Engineer: The target is a DUF1905 domain-containing protein from a Chloroflexota bacterium, possibly just one domain of it, and the binder is an 89-residue minibinder.

Target sequence: MSPSPPHRRDLSQLGPSAAVLRFSIGDYFIGVAGPRTFRGKVRYFKPETASGLAVIDIPAAVTKELGGLKQLKVKGVINGVEFTSNTMPAGGGILAVSVSKKLLDAAKLSVGDRADVEIERL

Starting binder: SNYSLRELKRRKAKAFDIFHEEDEKEDQDDRKVVRLAREALSLAYELLERLKEEEDPSPRLIGEIESVRGNIEFLEFSKEWAEEELASQ

Co-folded model of the target and the binder:
């Protein structure tokens, strides 16, 4: 029986511990536990609007790790504020996480701002 | 409803925010989510119809219509999910 794809067996071919490789986020190595981090821009869900649902796009590699293009309950931290929310498809092969007005207020964010996001699937 | 356009916008925004606060909870009450979504959808659909009455909408009005459509899309998506959770109990 053939083994799983070699790049997913473990991180031994990389040498350093998985924790040391966490900053190689663009490579998305298996073996890093915990929430995924990124910077994202708060935007209106519908382009070219001045109001409505606010979201933050989730980078494609993080989207894949969360479980694909579907609604997922997620938790994490936005600019130091703990949150839970839901994802939704955002087009272009990515998810977006919805950001309530209450969450924006708590995180002292406005639409247009960039934020530090930690996120993981519940 | 008898609401002015401005009041309809205000009530829709408030209903959406109340829905969203429950919908984002880890331990959301799915029956409450469905009820709040229905309330917000009723206002959002009424608002959408009122906004669409203009025959030659300005770019700003087009943006308002799309914003309300985005609200509806999210509300329907979340309501369907909550209904499916309830049906699986």
């Amino acid at each position: 029986m053939s083994p799983s794809p070699p790049h997913r067996r473990d991180l031994s071919q990389l040498g350093p511990s998985a924790a040391v490789l966490r900053f190689s986020i663009g490579d998305y190595f298996i073996g890093v536990a915990g929430p995924r981090t990124f910077r994202g821009k708060v935007r209106y869900f519908k382009p070219e609007t001045a109001s409505g649902l606010a979201v933050i796009d989730i980078p494609a590699a993080v989207t894949k790790e969360l479980g694909g293009l579907k609604q997922l309950k997620v938790k994490g931290v936005i600019n130091g504020v703990e949150f839970t929310s839901n994802t939704m498809p955002a087009g272009g092969g990515i998810l977006a996480v919805s950001v309530s007005k209450k969450l924006l207020d708590a995180a002292k964010l406005s639409v247009g701002d960039r934020a530090d996001v930690e996120i993981e699937r519940l | 409803s008898n609401y002015s356009l401005r009041e309809l916008k205000r009530r829709k925004a408030k209903a959406f925010d109340i829905f969203h606060e429950e919908d984002e909870k880890e331990d959301q009450d799915d029956r409450k989510v469905v009820r709040l979504a229905r309330e917000a959808l009723s206002l959002a659909y009424e608002l959408l119809e009122r906004l669409k009455e203009e025959e030659d909408p300005s770019p700003r009005l087009i943006g308002e219509i799309e914003s309300v459509r985005g609200n509806i899309e999210f509300l329907e998506f979340s309501k369907e999910w909550a209904e499916e959770e309830l049906a699986s109990q």

What does the site look like?

Analyst: It spans strands, loops and a short helical stretch. The target offers hydrophobic side chains at Phe45, Leu53 and Met88, hydroxyls at Ser98 and Ser100, and positive charges at Lys46, Lys73 and Lys102. The binder meets it with its first helix, the following loop and its third helix. All structures and changes in binding here are computed, not measured. Each trial is compared with the parent sequence, the best design so far.

Engineer: With tyrosine in place of Phe74, in the third helix, does the binder hold on any differently?

Analyst: Yes, it is predicted to hold on better. The ring still lies against the target's Leu53, Met88 and Ser98, and its new hydroxyl hydrogen-bonds to Ser98. Adding a polar contact without sacrificing packing probably explains the gain. Tyr74 joins the parent sequence.

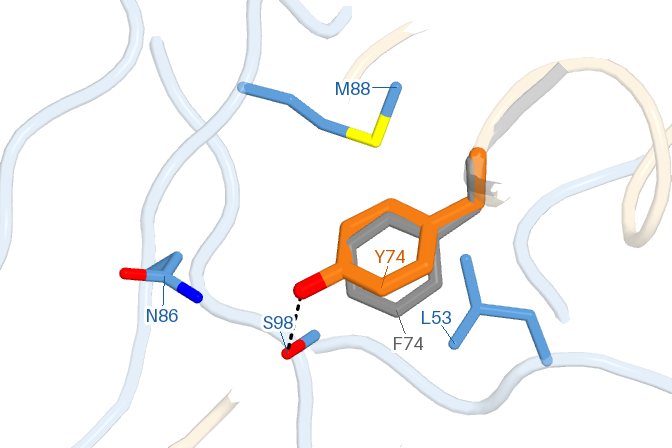
Tyrosine in place of Phe74 beside target Leu53, Met88 and Ser98, with the old side chain gray, the new one orange and target residues blue. Throughout, dashed lines are the polar contacts of just the one model drawn; a bond that most other predictions lack is treated as absent in the text.

Engineer: How does leucine in place of Glu24, in the first helix, compare?

Analyst: It probably underperforms the parent sequence by far. Leucine keeps the backbone hydrogen bond to target Thr84 and touches Ser85, but cannot make glutamate's side-chain bond to Ser100. Binder Ser67 also loses its bonds to target Ser51 and Gly52. Hydrophobic contact seems a poor substitute for the carboxylate.

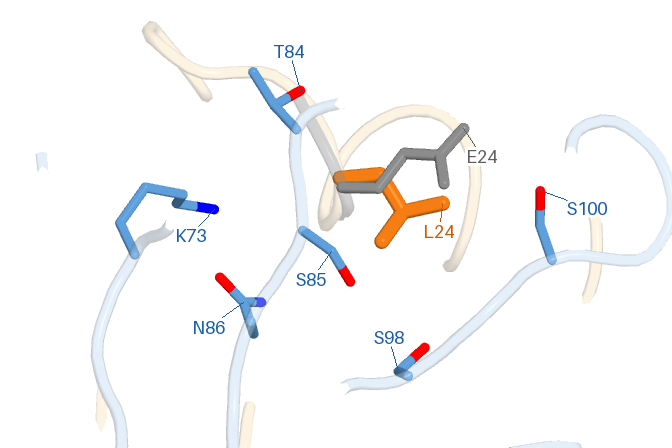
Leucine in place of Glu24, with target Thr84, Ser85 and Ser100.

Engineer: What is the net effect of asparagine in place of Asp23, in the first helix, with serine in place of Gly63, in the third?

Analyst: A predicted net gain. Asn23 keeps the backbone bonds to target Lys73 and Asn86 but drops the side-chain bond to Asn86. Where glycine only grazed target Thr49, Ser63 hydrogen-bonds to the backbone of Ala50. Binder Ser78 gains a bond to target Gln71, while Ser67 loses its bond to Gly52. Neither mutation can be credited alone, and both are carried forward.

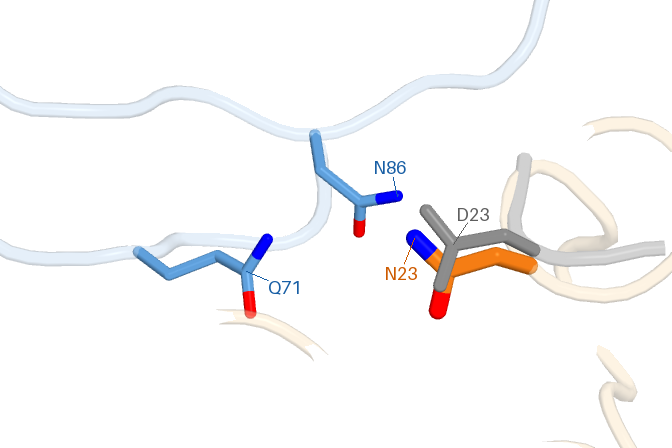
Asparagine in place of Asp23, with target Gln71 and Asn86.

Engineer: Does arginine in place of Glu66, in the third helix, change the hold?

Analyst: Yes, the modelled hold is far weaker, and the binder cannot be placed reliably. Glu66 only brushes target Lys46 and Thr49, but charge acts at a distance, so arginine may be repelled by that lysine.

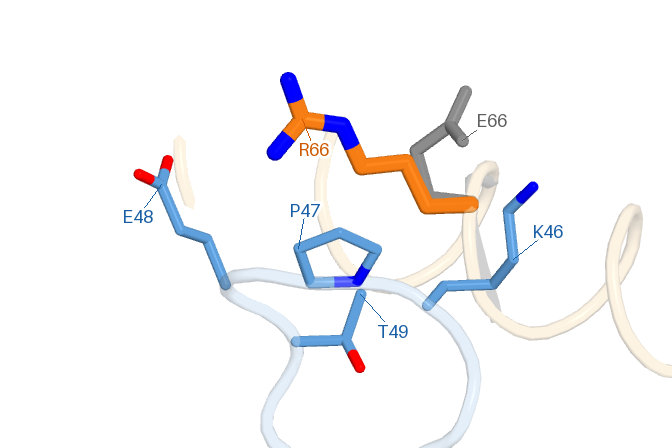
Arginine in place of Glu66, laid onto the parent's pose near target Lys46 and Thr49.

Engineer: Evaluate glutamine in place of Glu26 with tyrosine in place of Gln28, both in the loop.

Analyst: The pair probably falls far below the parent sequence. Position 26 shifts from target Leu122 to Thr84. Tyr28 rests against target Lys73 where glutamine hydrogen-bonded to it, and binder Lys25 loses its backbone bond to that lysine. Loosening the grip on Lys73 could be the cause, though the mutations cannot be separated.

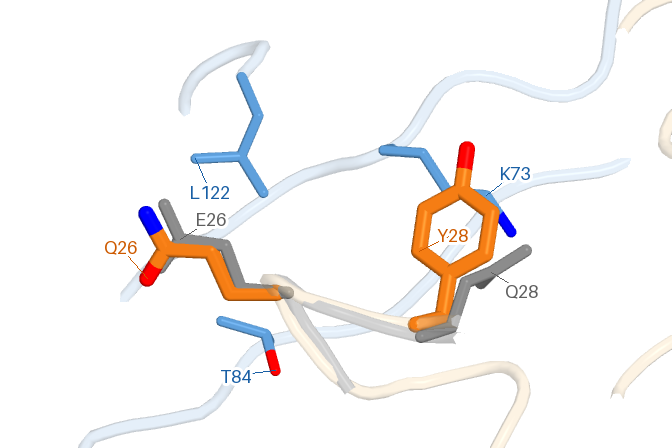
Glutamine in place of Glu26 and tyrosine in place of Gln28, with target Lys73, Thr84 and Leu122.

Engineer: What is the net effect of glycine in place of Glu66?

Analyst: A predicted net loss, milder than with arginine. The marginal contact with target Lys46 and Thr49 remains, and binder Ser67 even regains its bond to Gly52, so contacts do not explain it. Removing a negative charge plausibly costs less than reversing it, and glycine can also destabilize a helix.

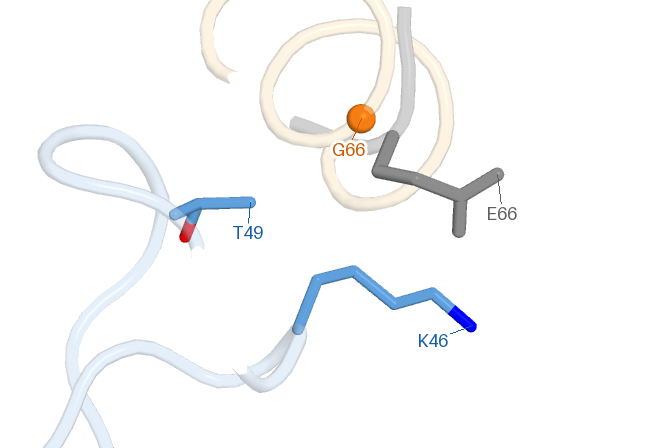
Glycine in place of Glu66, with target Lys46 and Thr49.

Engineer: With alanine in place of Gly70, in the third helix, does the binder hold differently?

Analyst: Yes, it is expected to lose much of its hold. Alanine presses against target Phe45 and Lys46, which glycine scarcely reached. Binder Tyr74 gains contact with target Asn86, but Ser63 and Ser67 lose hydrogen bonds to the target's Ala50 and Ser51, and binder Glu73 leaves Phe45. Even a methyl group may wedge the helix away.

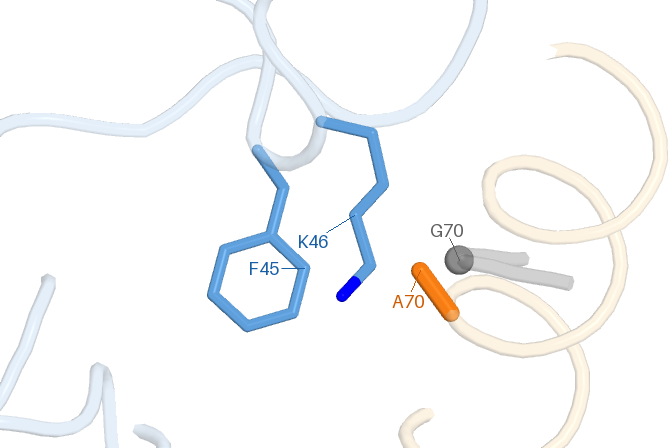
Alanine in place of Gly70, with target Phe45 and Lys46.

Engineer: How does aspartate in place of Glu26 compare?

Analyst: It probably does far worse than the parent sequence. It keeps the charge and the contact with target Leu122, and also touches Thr84. The contacts leave this loss unexplained.

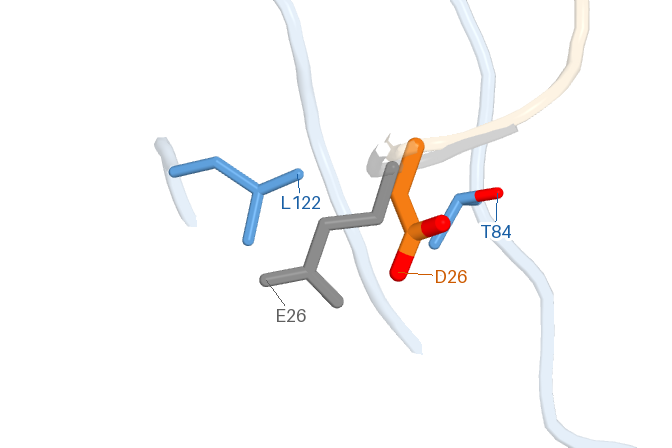
Aspartate in place of Glu26, with target Thr84 and Leu122.

Engineer: What is the net effect of histidine in place of Tyr74?

Analyst: A large predicted loss, with no dependable bound arrangement. The smaller, more polar ring presumably covers target Leu53 and Met88 less well than phenylalanine or tyrosine, and may not reach Ser98.

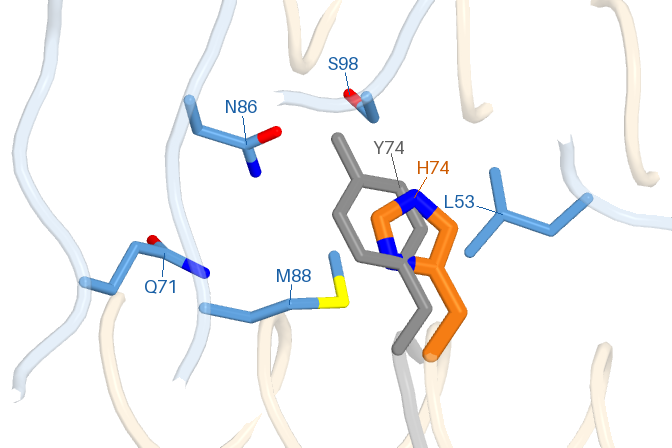
Histidine in place of Tyr74, with target Leu53, Met88 and Ser98.

Engineer: Does tyrosine in place of Glu24 alter the hold?

Analyst: Yes, the predicted hold drops sharply, and the binder's position becomes uncertain. Tyrosine can hydrogen-bond, but a bulky neutral ring apparently cannot replace the carboxylate at target Ser100.

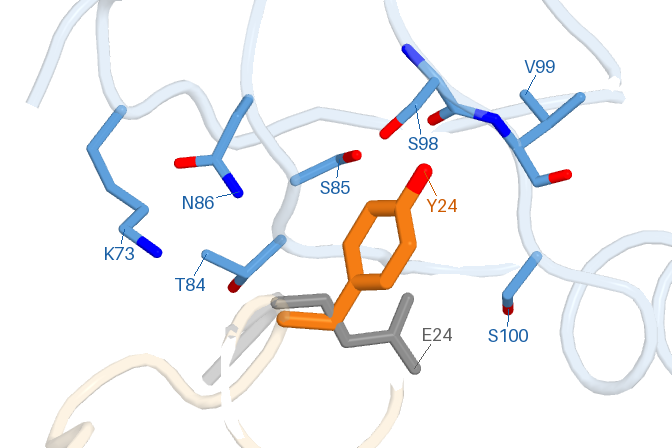
Tyrosine in place of Glu24, laid onto the parent's pose near target Ser85 and Ser100.

Engineer: Evaluate lysine in place of Glu24.

Analyst: It probably trails the parent sequence badly, and no trustworthy complex emerges. It replaces Ser100's acidic partner with a positive charge near target Lys73 and Lys102, which may repel it.

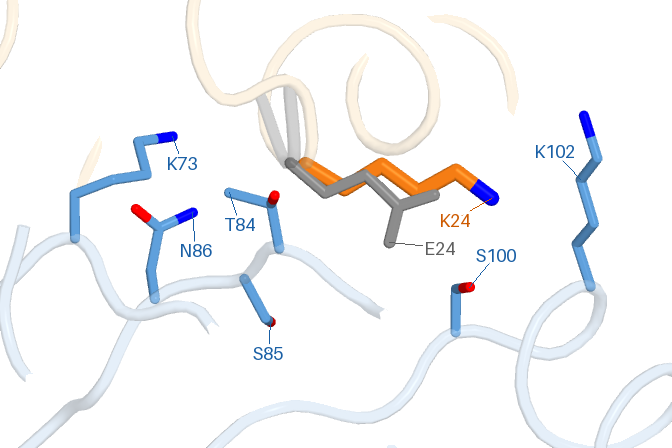
Lysine in place of Glu24, laid onto the parent's pose near target Lys73, Ser100 and Lys102.

Engineer: And the net effect of threonine in place of Glu24?

Analyst: A large computed loss. The bond to target Ser100 disappears, leaving only faint contact with Lys73 and Asn86. Being small and polar does not seem to be enough here.

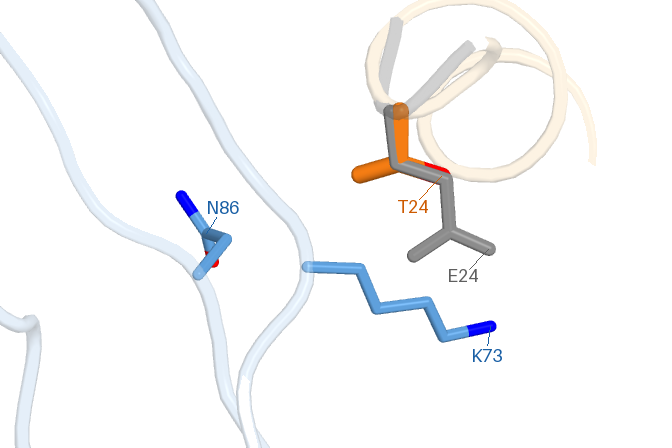
Threonine in place of Glu24, with the parent binder laid onto the new pose near target Lys73 and Asn86.

Engineer: With histidine in place of Glu24 and leucine in place of Glu26, does the hold change?

Analyst: Yes, it is predicted to weaken greatly, with no settled placement. The glutamates that met target Ser100 and Leu122 are both gone. Other mutations at each position are costly alone, so either could be responsible.

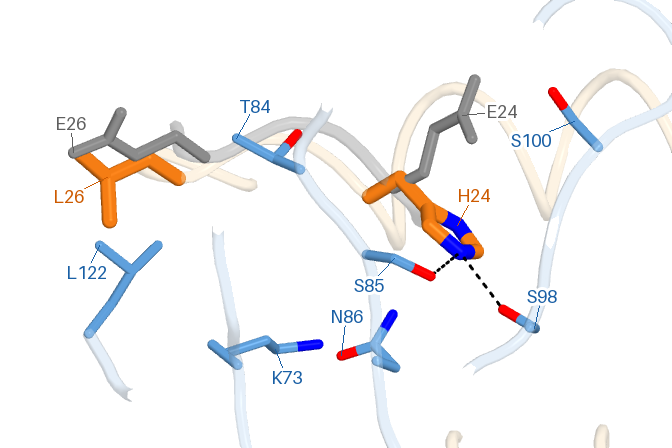
Histidine in place of Glu24 and leucine in place of Glu26, with target Thr84, Ser100 and Leu122.

Engineer: How does tyrosine in place of Asn23 compare?

Analyst: It probably underperforms the parent sequence. The backbone bonds to target Lys73 and Asn86 survive, and tyrosine lies against Gln71 and Asn86, hydrogen-bonding to Gln71. Binder Ser67 regains its bond to target Gly52, but Ser78 loses its bond to Gln71. The ring may be displacing a better partner for that glutamine.

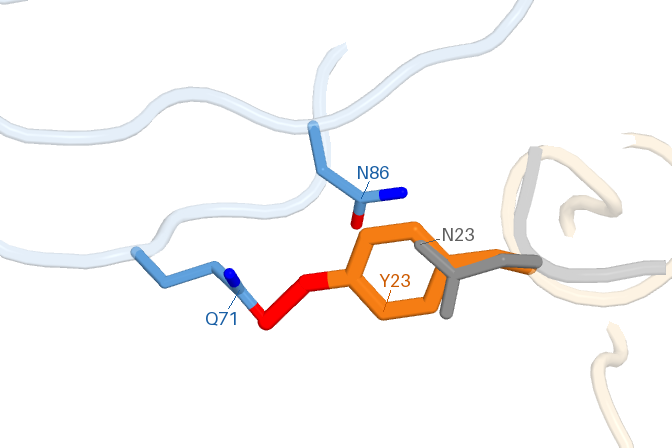
Tyrosine in place of Asn23, with target Gln71 and Asn86.

Engineer: What is the net effect of glutamine in place of Glu24?

Analyst: A large predicted loss, and the binding arrangement is unresolved. Glutamine has nearly the shape of the glutamate that bonds to target Ser100, so this points to the negative charge as what matters.

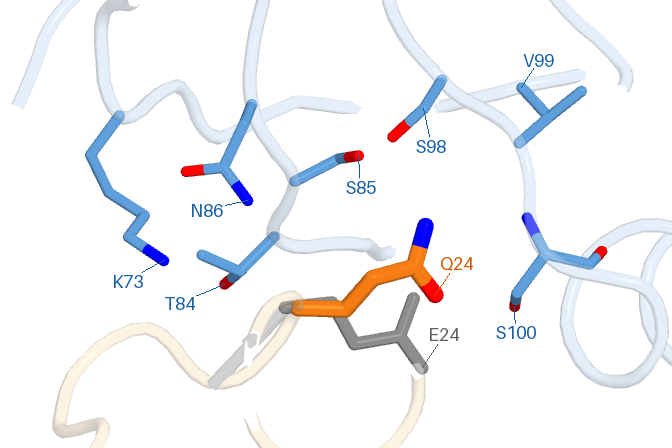
Glutamine in place of Glu24, laid onto the parent's pose near target Ser85 and Ser100.

Engineer: Does arginine in place of Glu24, with histidine in place of Glu66, change the hold?

Analyst: Yes, the expected hold is much poorer, with no reliable placement. The mutations remove acids near target Ser100 and Lys46. That fits a preference for negative charge at both positions, though their shares are unknown.

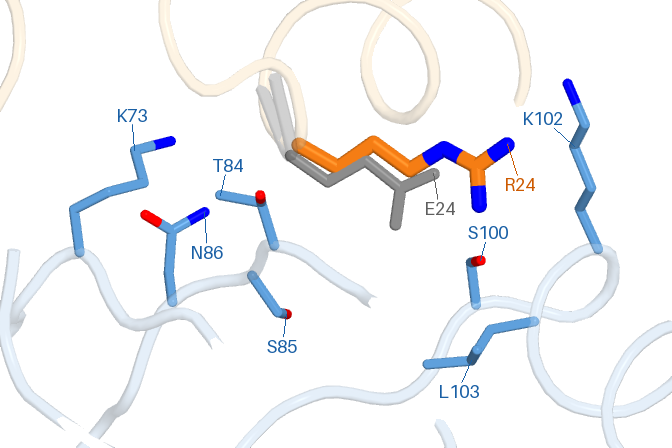
Arginine in place of Glu24, laid onto the parent's pose near target Lys73, Ser100 and Lys102.

Engineer: Evaluate glutamine in place of Glu21, in the first helix, with tyrosine in place of Phe77, in the third.

Analyst: The pair probably fares far worse than the parent sequence. Glu21 lightly touched target Lys102, whereas glutamine has no lasting contact. Tyr77 stays against target Met88 and Pro89 and now meets Gln71, bonding to its backbone, but binder Phe16 leaves target Leu53. Lost charge or a shifted fit could each outweigh the new bond.

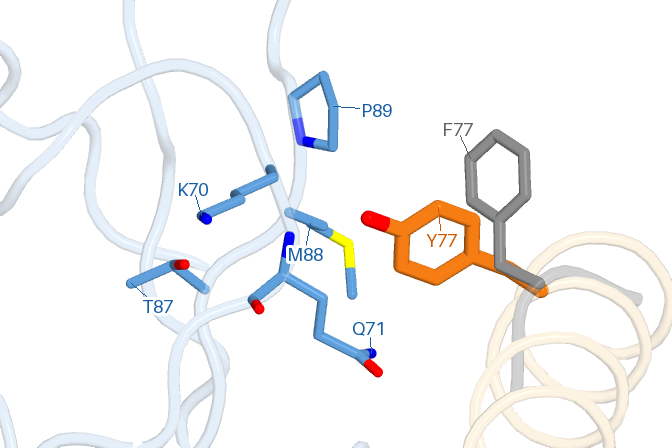
Tyrosine in place of Phe77, with target Gln71, Met88 and Pro89.

Engineer: What is the net effect of aspartate in place of Glu24?

Analyst: A predicted net gain. The shorter acid gives up the bond to target Ser100 and instead nestles against Ser85 and hydrogen-bonds to it. This suggests that the charge matters more than the particular bond to Ser100. Asp24 is kept.

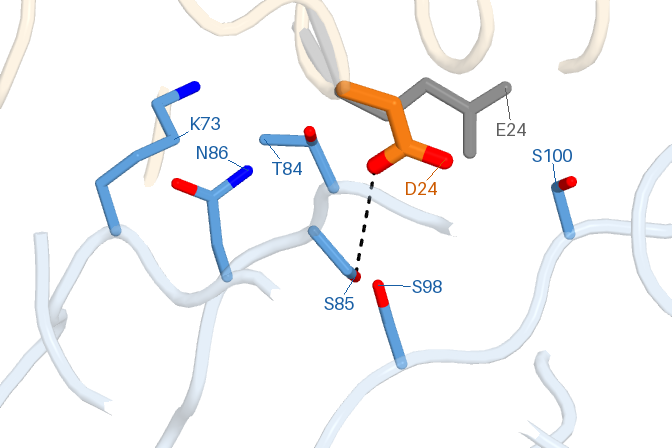
Aspartate in place of Glu24, with target Ser85 and Ser100.

Engineer: Which design is best overall?

Analyst: The one combining Asn23, Asp24, Ser63 and Tyr74. It is predicted to bind far better than the starting design, with a confidently modelled interface.

Final binder: SNYSLRELKRRKAKAFDIFHEENDKEDQDDRKVVRLAREALSLAYELLERLKEEEDPSPRLISEIESVRGNIEYLEFSKEWAEEELASQ

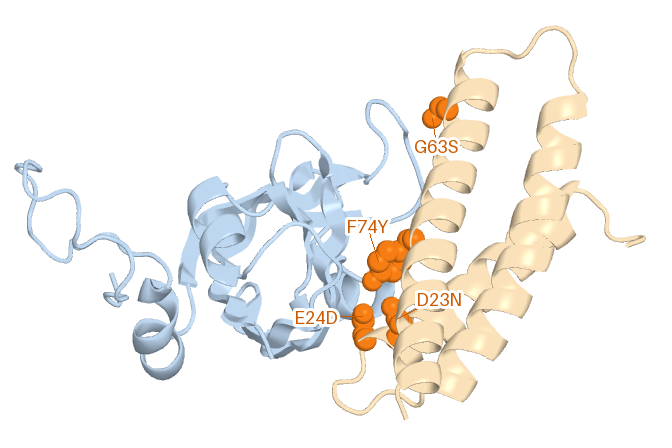
The whole final complex, with the target pale blue, the binder pale orange and side chains that differ from the start as orange spheres.

Engineer: So what does this target want from a binder?

Analyst: The predictions favor an aromatic core with well-placed acids around it. Binder Tyr74 covers target Leu53 and Met88 while bonding to Ser98, with Phe16, Phe77 and Trp81 adding to the packing. Position 24 needs a negative charge, preferably aspartate reaching target Ser85. Glutamate is favored at 26 and 66, and binder Glu21 and Glu73, never changed alone, form salt bridges with target Lys102 and Lys46.

The predictions also favor Asn23 and Ser63 as a pair, glycine at 70, and keeping the hydrogen bonds from the binder's loop to target Lys73. They argue against neutral or positive residues at 24, removing the acid at 66, shortening Glu26, histidine at 74, and added bulk at 23 or 70, even where that bulk makes new contacts.